Mutating a nanobody against a UspA domain protein

The target is a UspA domain-containing protein from Actinomycetes: MAEEPALEGKIVVGVDGSEQSRQALRWAVRQAELTHAVVEAVMAWEPPFSGWGSAVPVGEEAHLAEVARRVLTENVGKVVGSAPPVDIRLRVGEGTPAWVLLAAAKEQASLLVVGHRGLGGLEGALLGSVGQYCVQHASCPVVVVRSSAD

The binder starts as this 125-residue nanobody: QVQLVETGGGLVQTGGSLRLSCKASGRTDGIFLMGWFRQAPGKERDFVAKIGWSGIYKTYADSVKGRFTISRDNASNMVYLLMNNLKPEDTAVYYCAAKVYTGPDIDSPDIYEYWGQGTQVTVSS

Computed backbone of the complex, before any changes:
Amino acid sequence: MAEEPALEGKIVVGVDGSEQSRQALRWAVRQAELTHAVVEAVMAWEPPFSGWGSAVPVGEEAHLAEVARRVLTENVGKVVGSAPPVDIRLRVGEGTPAWVLLAAAKEQASLLVVGHRGLGGLEGALLGSVGQYCVQHASCPVVVVRSSAD
Amino acid sequence: QVQLVETGGGLVQTGGSLRLSCKASGRTDGIFLMGWFRQAPGKERDFVAKIGWSGIYKTYADSVKGRFTISRDNASNMVYLLMNNLKPEDTAVYYCAAKVYTGPDIDSPDIYEYWGQGTQVTVSS
């Protein structure tokens, strides 16, 4: 008798519109299939003119958040199409990518997945600033997905 | 929980240049805005320049536009102020400042403001 363990978890993955972040999302979806986890795809967005003598125009933050959500939806669609094999939840947040990802992961994530972003030109694993912060500060395991011939 | 340390101040002749540096350390992931302020003797602290996390959104005080350039390097947690064509009225203590998102809820973050100790810039005639 085959019995699937009821292992529920949340895999948080950072998406920024790049192919590298879509590769991270693809890896996270595969992992979620194998472990019966949900995926939370997370995108950060930055308002212009915030703070110190500047105000964001009325409605501009809502517009930028809507743009971020649309971009996130499009990127998820590129990876899984119209019939995702797992539960994928979308989340946008105002802030830096590292802070937004870490905050989302603190909400009981079993895994935090990020793409490899830094193109240092050096052969060897030059880790981008978002990945560095996440590895140093996450309260759960972190996976850094490197680019390949995908 | 963020520490900011300024370097690069000093004495310079009118028309000269200096580059100020600010190193952020500690919980730096939430730093969404960094900037420079200055305070001349007997005056209030004045805004000089600010830069957002992405580097796209920069703002300068009118008195320094065209002469000062703010930039940041997120990999090293550094913010720079390149000051060209310095004038005696630029003499001041220059402070680095940061605004930081904190807290567990990204939908309702707390915002904290941190300041460095300042670095003296003196422009002689």

The site spans two target loops, E46 to S54 and G95 to T96, the strand residues R91 and E94, and helices carrying W99 and Y133. All three binding loops of the nanobody, CDR1 to CDR3, reach it, as does the framework. Numbering is sequential along each chain and follows no antibody scheme. Every structure and outcome here is computed, with nothing measured.

Would you call K99V a gain or a loss for binding? Result: a predicted gain. Binder K99 in CDR3 lies against target W52, and valine keeps that contact, while binder F32 newly meets target E46 and G95. A compact, uncharged side chain may be a better neighbor for the tryptophan ring. This variant becomes the working design.

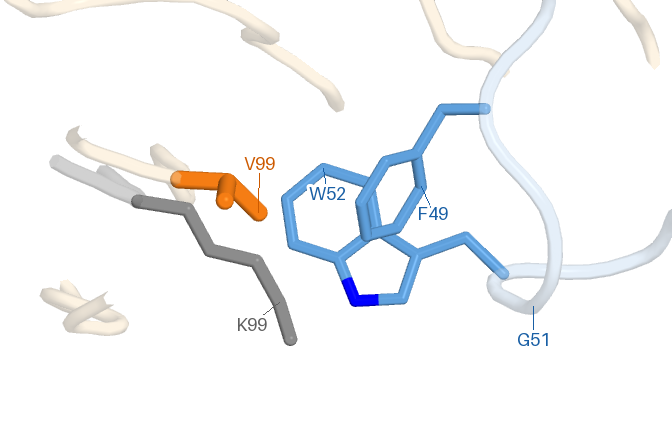
K99V with target F49, G51 and W52, showing the old side chain in gray, the new one in orange and target residues in blue. The close-ups each come from a single predicted structure, whose polar contacts are dashed; the discussion ignores those that don't recur across predictions.

Does D29A+F32I weaken binding? Result: yes, sharply, in the prediction. In CDR1, D29 hydrogen-bonds to target T96 and Y133, while F32 rests on target E46, P47, F49 and G95. The variant cannot be placed reliably, so there are no new contacts to explain the loss, and neither mutation can be singled out. The pair is dropped.

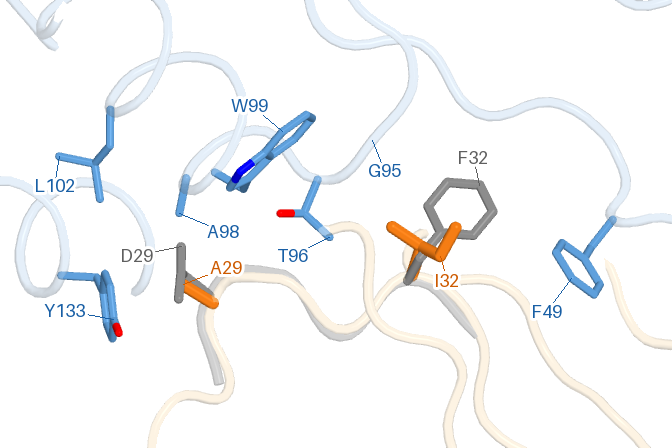
D29A+F32I laid onto the earlier pose, with target F49, G95, T96 and Y133.

Any binding penalty from I31T+F32I+Y57R+Y112E? Result: none; a large bonus is predicted. Binder I32 trades the phenylalanine's contact with target E46 for T96, keeping P47, F49 and G95. In CDR2, R57 retains only target P48 of the tyrosine's partners. Binder position 31 still just grazes target T96, and binder position 112 still has no steady partner.

Elsewhere, binder W53 reaches target V130, binder I106 exchanges target W99 for G93, and binder R27 loses its hydrogen bond to target Y133. Isoleucine may fit better between the target loops, but the credit belongs to the whole set, which joins K99V in the working design.

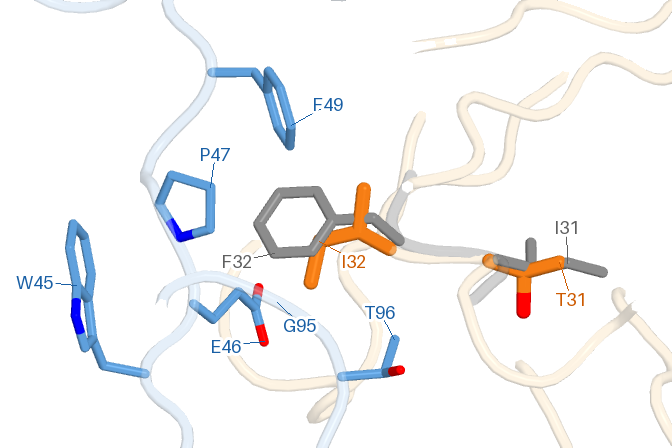
I31T and F32I with target E46, P47, F49, G95 and T96.

Is D29I+W53L+R57W+A97V a gain or a loss, in your view? Result: a large predicted loss. The mutations remove the carboxylate that binder D29 offers target Y133 and the ring that binder W53 lays over target T96, P97 and V130. They also add bulk beside target P48 and W52. With no dependable pose, any of these could be responsible, and none is kept.

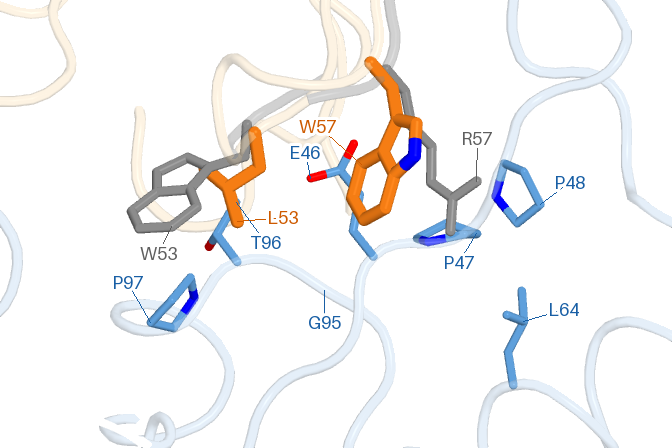
W53L and R57W laid onto the earlier pose, with target E46, P48, T96 and P97.

Does Y101F+D107Q weaken binding? Result: yes, modelled binding falls steeply. In CDR3, Y101 hydrogen-bonds to target E94 and D107 forms a salt bridge with target R91. The variant sits differently, with its F101 on target L64 and V67 and its Q107 brushing target G17, S18 and E19. The two lost polar links may together help orient the loop. Both original residues stay.

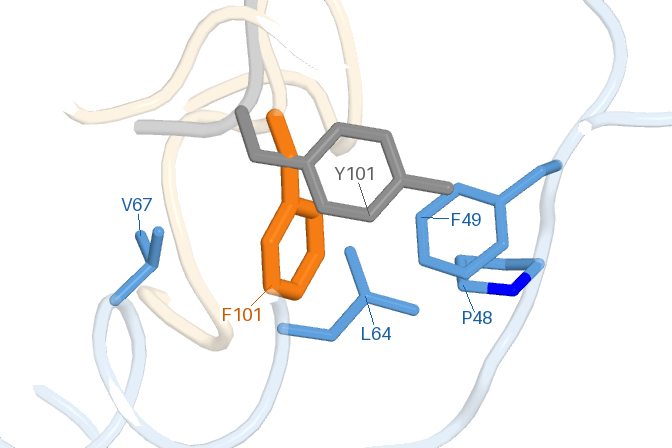
Y101F with target P48, F49, L64 and V67, the old binder laid onto the new pose.

Any binding penalty from R27D+D29E+G52K+D105N? Result: yes, a heavy predicted penalty. The longer binder E29 reaches target L102 but leaves A98, and binder D27 loses a faint contact with target Y133. Binder positions 52 and 105 still only skim the target. The pose shifts, and binder I32 comes away from target P47, F49 and G95, which may account for the cost. The working design stands.

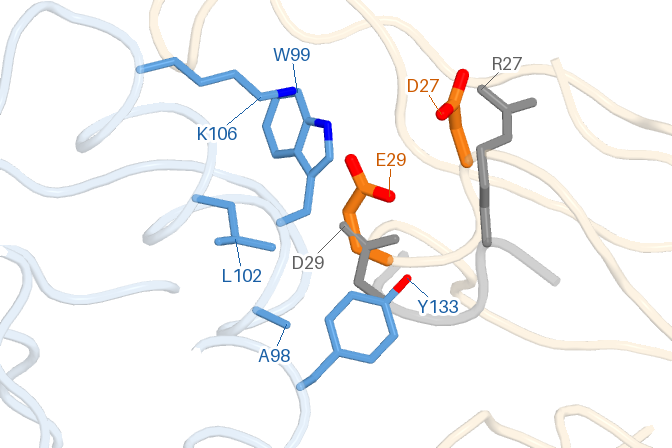
R27D and D29E with target A98, W99, L102 and Y133.

Would you expect a gain or a loss from D29S+I32Y+R57D+T102I? Result: a large computed loss. Beforehand, binder D29 bonds to target Y133, binder I32 sits between the target loops, binder R57 touches target P48, and binder T102 grazes target W99. The variant finds no convincing placement and is discarded. Crowding by tyrosine, or repulsion between the new aspartate and target E46, are only guesses.

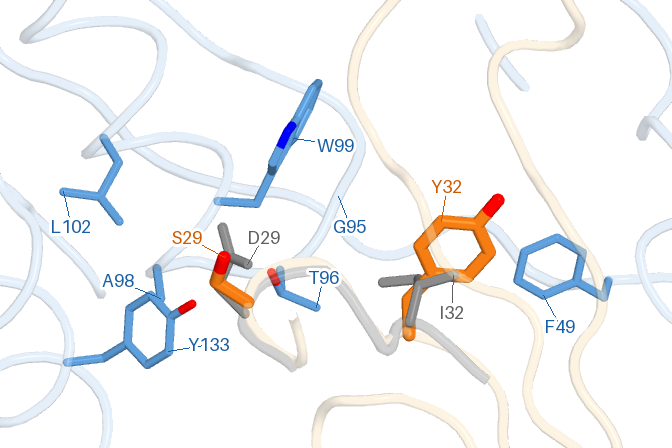
D29S and I32Y laid onto the earlier pose, with target F49, T96, W99 and Y133.

Does D29S+Y101L weaken binding? Result: yes, it is predicted to be much weaker. Binder S29 keeps the backbone hydrogen bond to target T96 but lacks the aspartate's bond to Y133. Binder L101 touches target W99 and makes a backbone bond there, yet gives up target F49, E94 and G95. Leucine probably cannot match tyrosine's reach and polar tip, though the two mutations are not separated. Neither is retained.

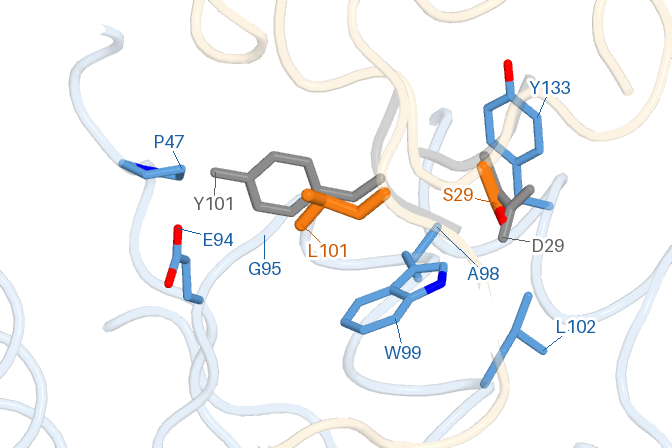
D29S+Y101L with target E94, G95, W99 and Y133.

Any binding penalty from D29A+S108D? Result: none; the prediction is a bonus. Binder A29 gives up the aspartate's contacts with target A98 and W99 and its side-chain bond to Y133, but now makes backbone hydrogen bonds to both T96 and Y133. Binder position 108 in CDR3 has no steady contact either way.

Meanwhile, framework F47 settles against target W52 and G53, and binder K50 gains a bond to the target W52 backbone. A small residue may let CDR1 lie closer, although S108D could also contribute. Both enter the working design, which now holds A29 and I32, a pair that fared badly in an earlier background.

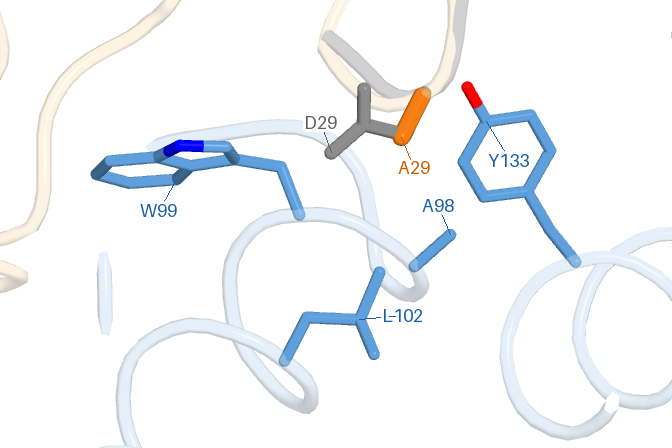
D29A with target A98, W99, L102 and Y133.

Is R57K+G103R a gain or a loss for binding? Result: a large predicted loss. Binder R57 now has a salt bridge with target E46, and lysine, despite sharing its charge, only brushes that residue. In CDR3, R103 loses the backbone hydrogen bond that glycine makes to target W99. Either loss could matter, and new contacts from binder P104 to target A103 and K106 apparently do not compensate. The pair is dropped.

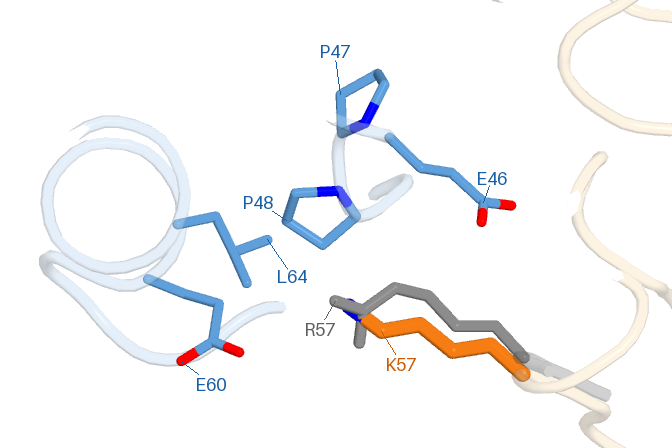
R57K with target E46, P48 and L64.

Does A98P+Y101P weaken binding? Result: yes, severely, as modelled. Binder A98 only grazes target W52, but binder Y101 engages target E94, G95 and W99. No reliable pose emerges. Proline restricts the backbone and lacks an amide hydrogen, so the pair may distort CDR3 as well as removing the ring. The working design is unchanged.

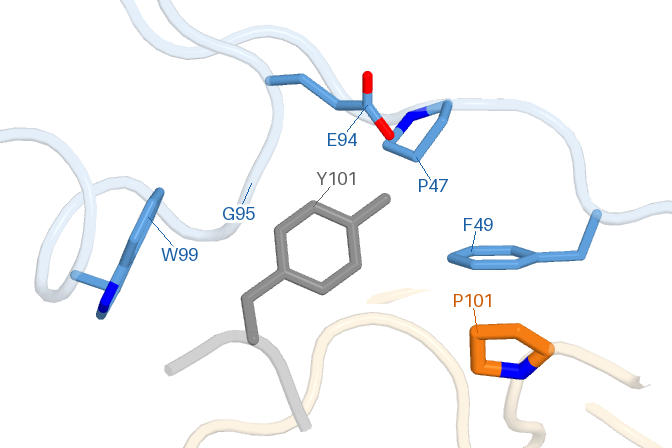
Y101P laid onto the earlier pose, with target E94, G95 and W99.

Any binding penalty from I32Y? Result: yes, a predicted penalty. Binder I32 bridges two target loops, touching P47 and F49 on one and G95 and T96 on the other. Tyrosine contacts only target E46 and P47, hydrogen-bonding to the latter's backbone, and binder R57 loses its salt bridge. Bridging seems worth more than this bond and the new ones from binder N74 and N77 to target Y133. Isoleucine stays.

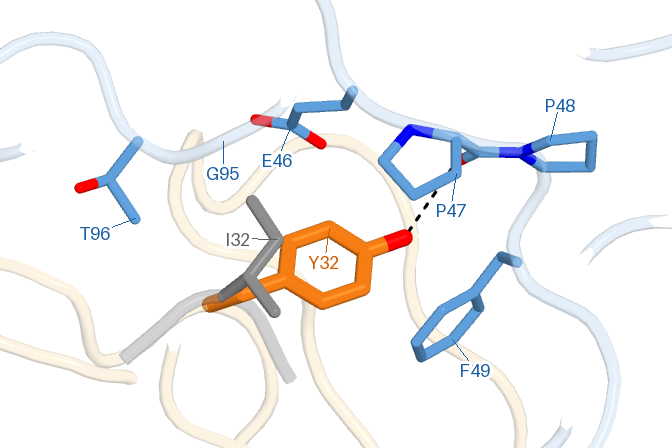
I32Y with target E46, P47, F49, G95 and T96.

Would you call Y101F alone a gain or a loss? Result: a computed loss. The ring still lies on target E94, G95 and W99, but without a hydroxyl it cannot hydrogen-bond to E94. Binder F47 and K50 also lose contacts with target W52, while new bonds form to target Y133 and H137. The hydroxyl appears useful in its own right, and tyrosine is kept.

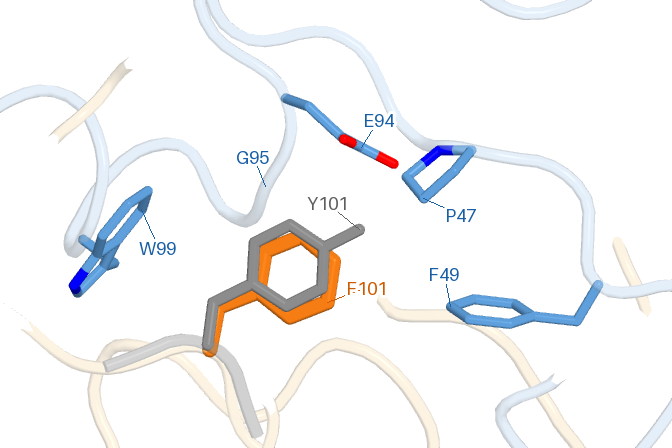
Y101F with target F49, E94, G95 and W99.

Does S54H weaken binding? Result: yes, greatly, by prediction. Binder S54 in CDR2 holds target E46 through both backbone and side-chain hydrogen bonds. The histidine variant has no trustworthy pose and is set aside. Its ring is plausibly too bulky for a spot where a small hydroxyl meets the carboxylate.

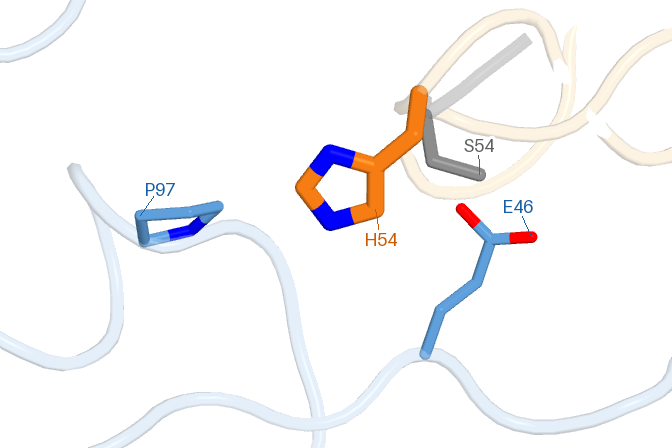
S54H laid onto the earlier pose, with target E46 and P97.

Any binding penalty from Y101S? Result: yes, a large one is expected. Serine loses target E94 and G95 and hardly reaches W99, and binder G103 loses its backbone bond to that tryptophan. Since phenylalanine costs less, the ring probably both supplies packing and carries the hydroxyl out to its partner. Tyrosine stays.

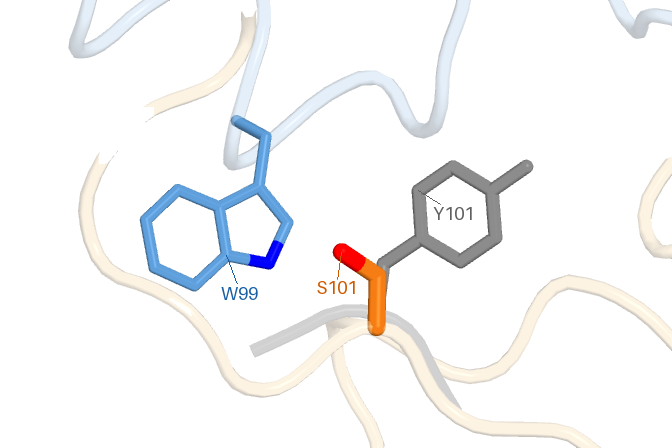
Y101S with target W99, the old binder laid onto the new pose.

Is R27Q+A29L a gain or a loss, in your view? Result: a predicted loss. Binder L29 picks up target A98, W99 and L102 but surrenders alanine's contact and backbone bond with Y133. Binder Q27 loses a light touch on that same tyrosine, and the salt bridge from binder R57 disappears. Extra bulk may nudge the binder out of place, though leucine is not tested alone. Neither mutation is kept.

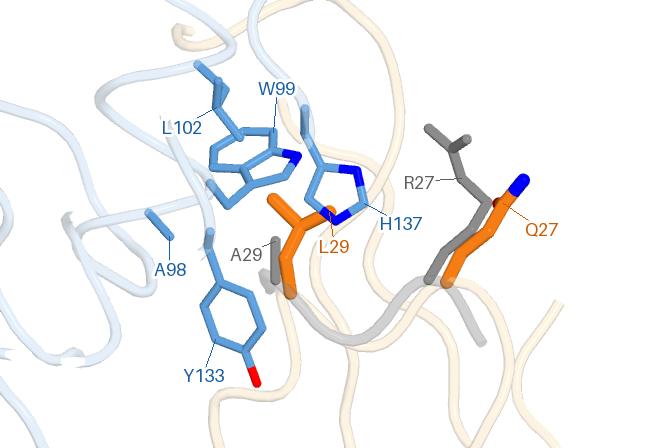
R27Q+A29L with target A98, W99, L102 and Y133.

The best design carries D29A+I31T+F32I+Y57R+K99V+S108D+Y112E. It has a confidently modelled interface and is predicted to bind far better than the start. Its sequence is: QVQLVETGGGLVQTGGSLRLSCKASGRTAGTILMGWFRQAPGKERDFVAKIGWSGIRKTYADSVKGRFTISRDNASNMVYLLMNNLKPEDTAVYYCAAVVYTGPDIDDPDIEEYWGQGTQVTVSS

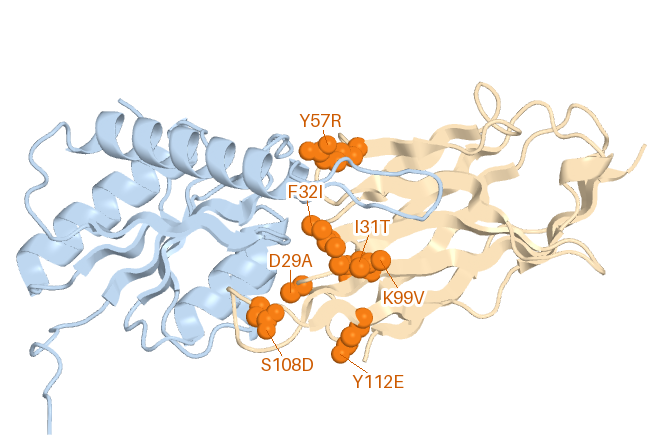
The whole final complex, with the target pale blue, the binder pale orange and side chains that differ from the start as orange spheres.

So what does this target want? The predictions favor a largely nonpolar cradle for target W52, built from binder L33, F37, F47, A97 and V99 and flanked by E113 and K50, the lysine bonding to the target loop's backbone. Valine does better than lysine at binder position 99. Target E46 is met by the binder's W53 backbone, its small polar S54 and its positively charged R57.

At binder position 101 the predictions favor tyrosine, with its ring on target W99 and its hydroxyl on target E94. Nearby, binder G103 bonds to target W99 and binder D107 pairs with target R91. In CDR1 they favor isoleucine at 32 to span the two target loops and, less certainly, alanine at 29, whose backbone bonds to target T96 and Y133.

The clearest things to avoid in the binder are histidine at 54, tyrosine at 32, and removing either the ring or the hydroxyl at 101. Bulk at 29, prolines at 98 and 101, and replacing R57, G103 or D107 also look unfavorable, though that evidence comes only from combined mutations.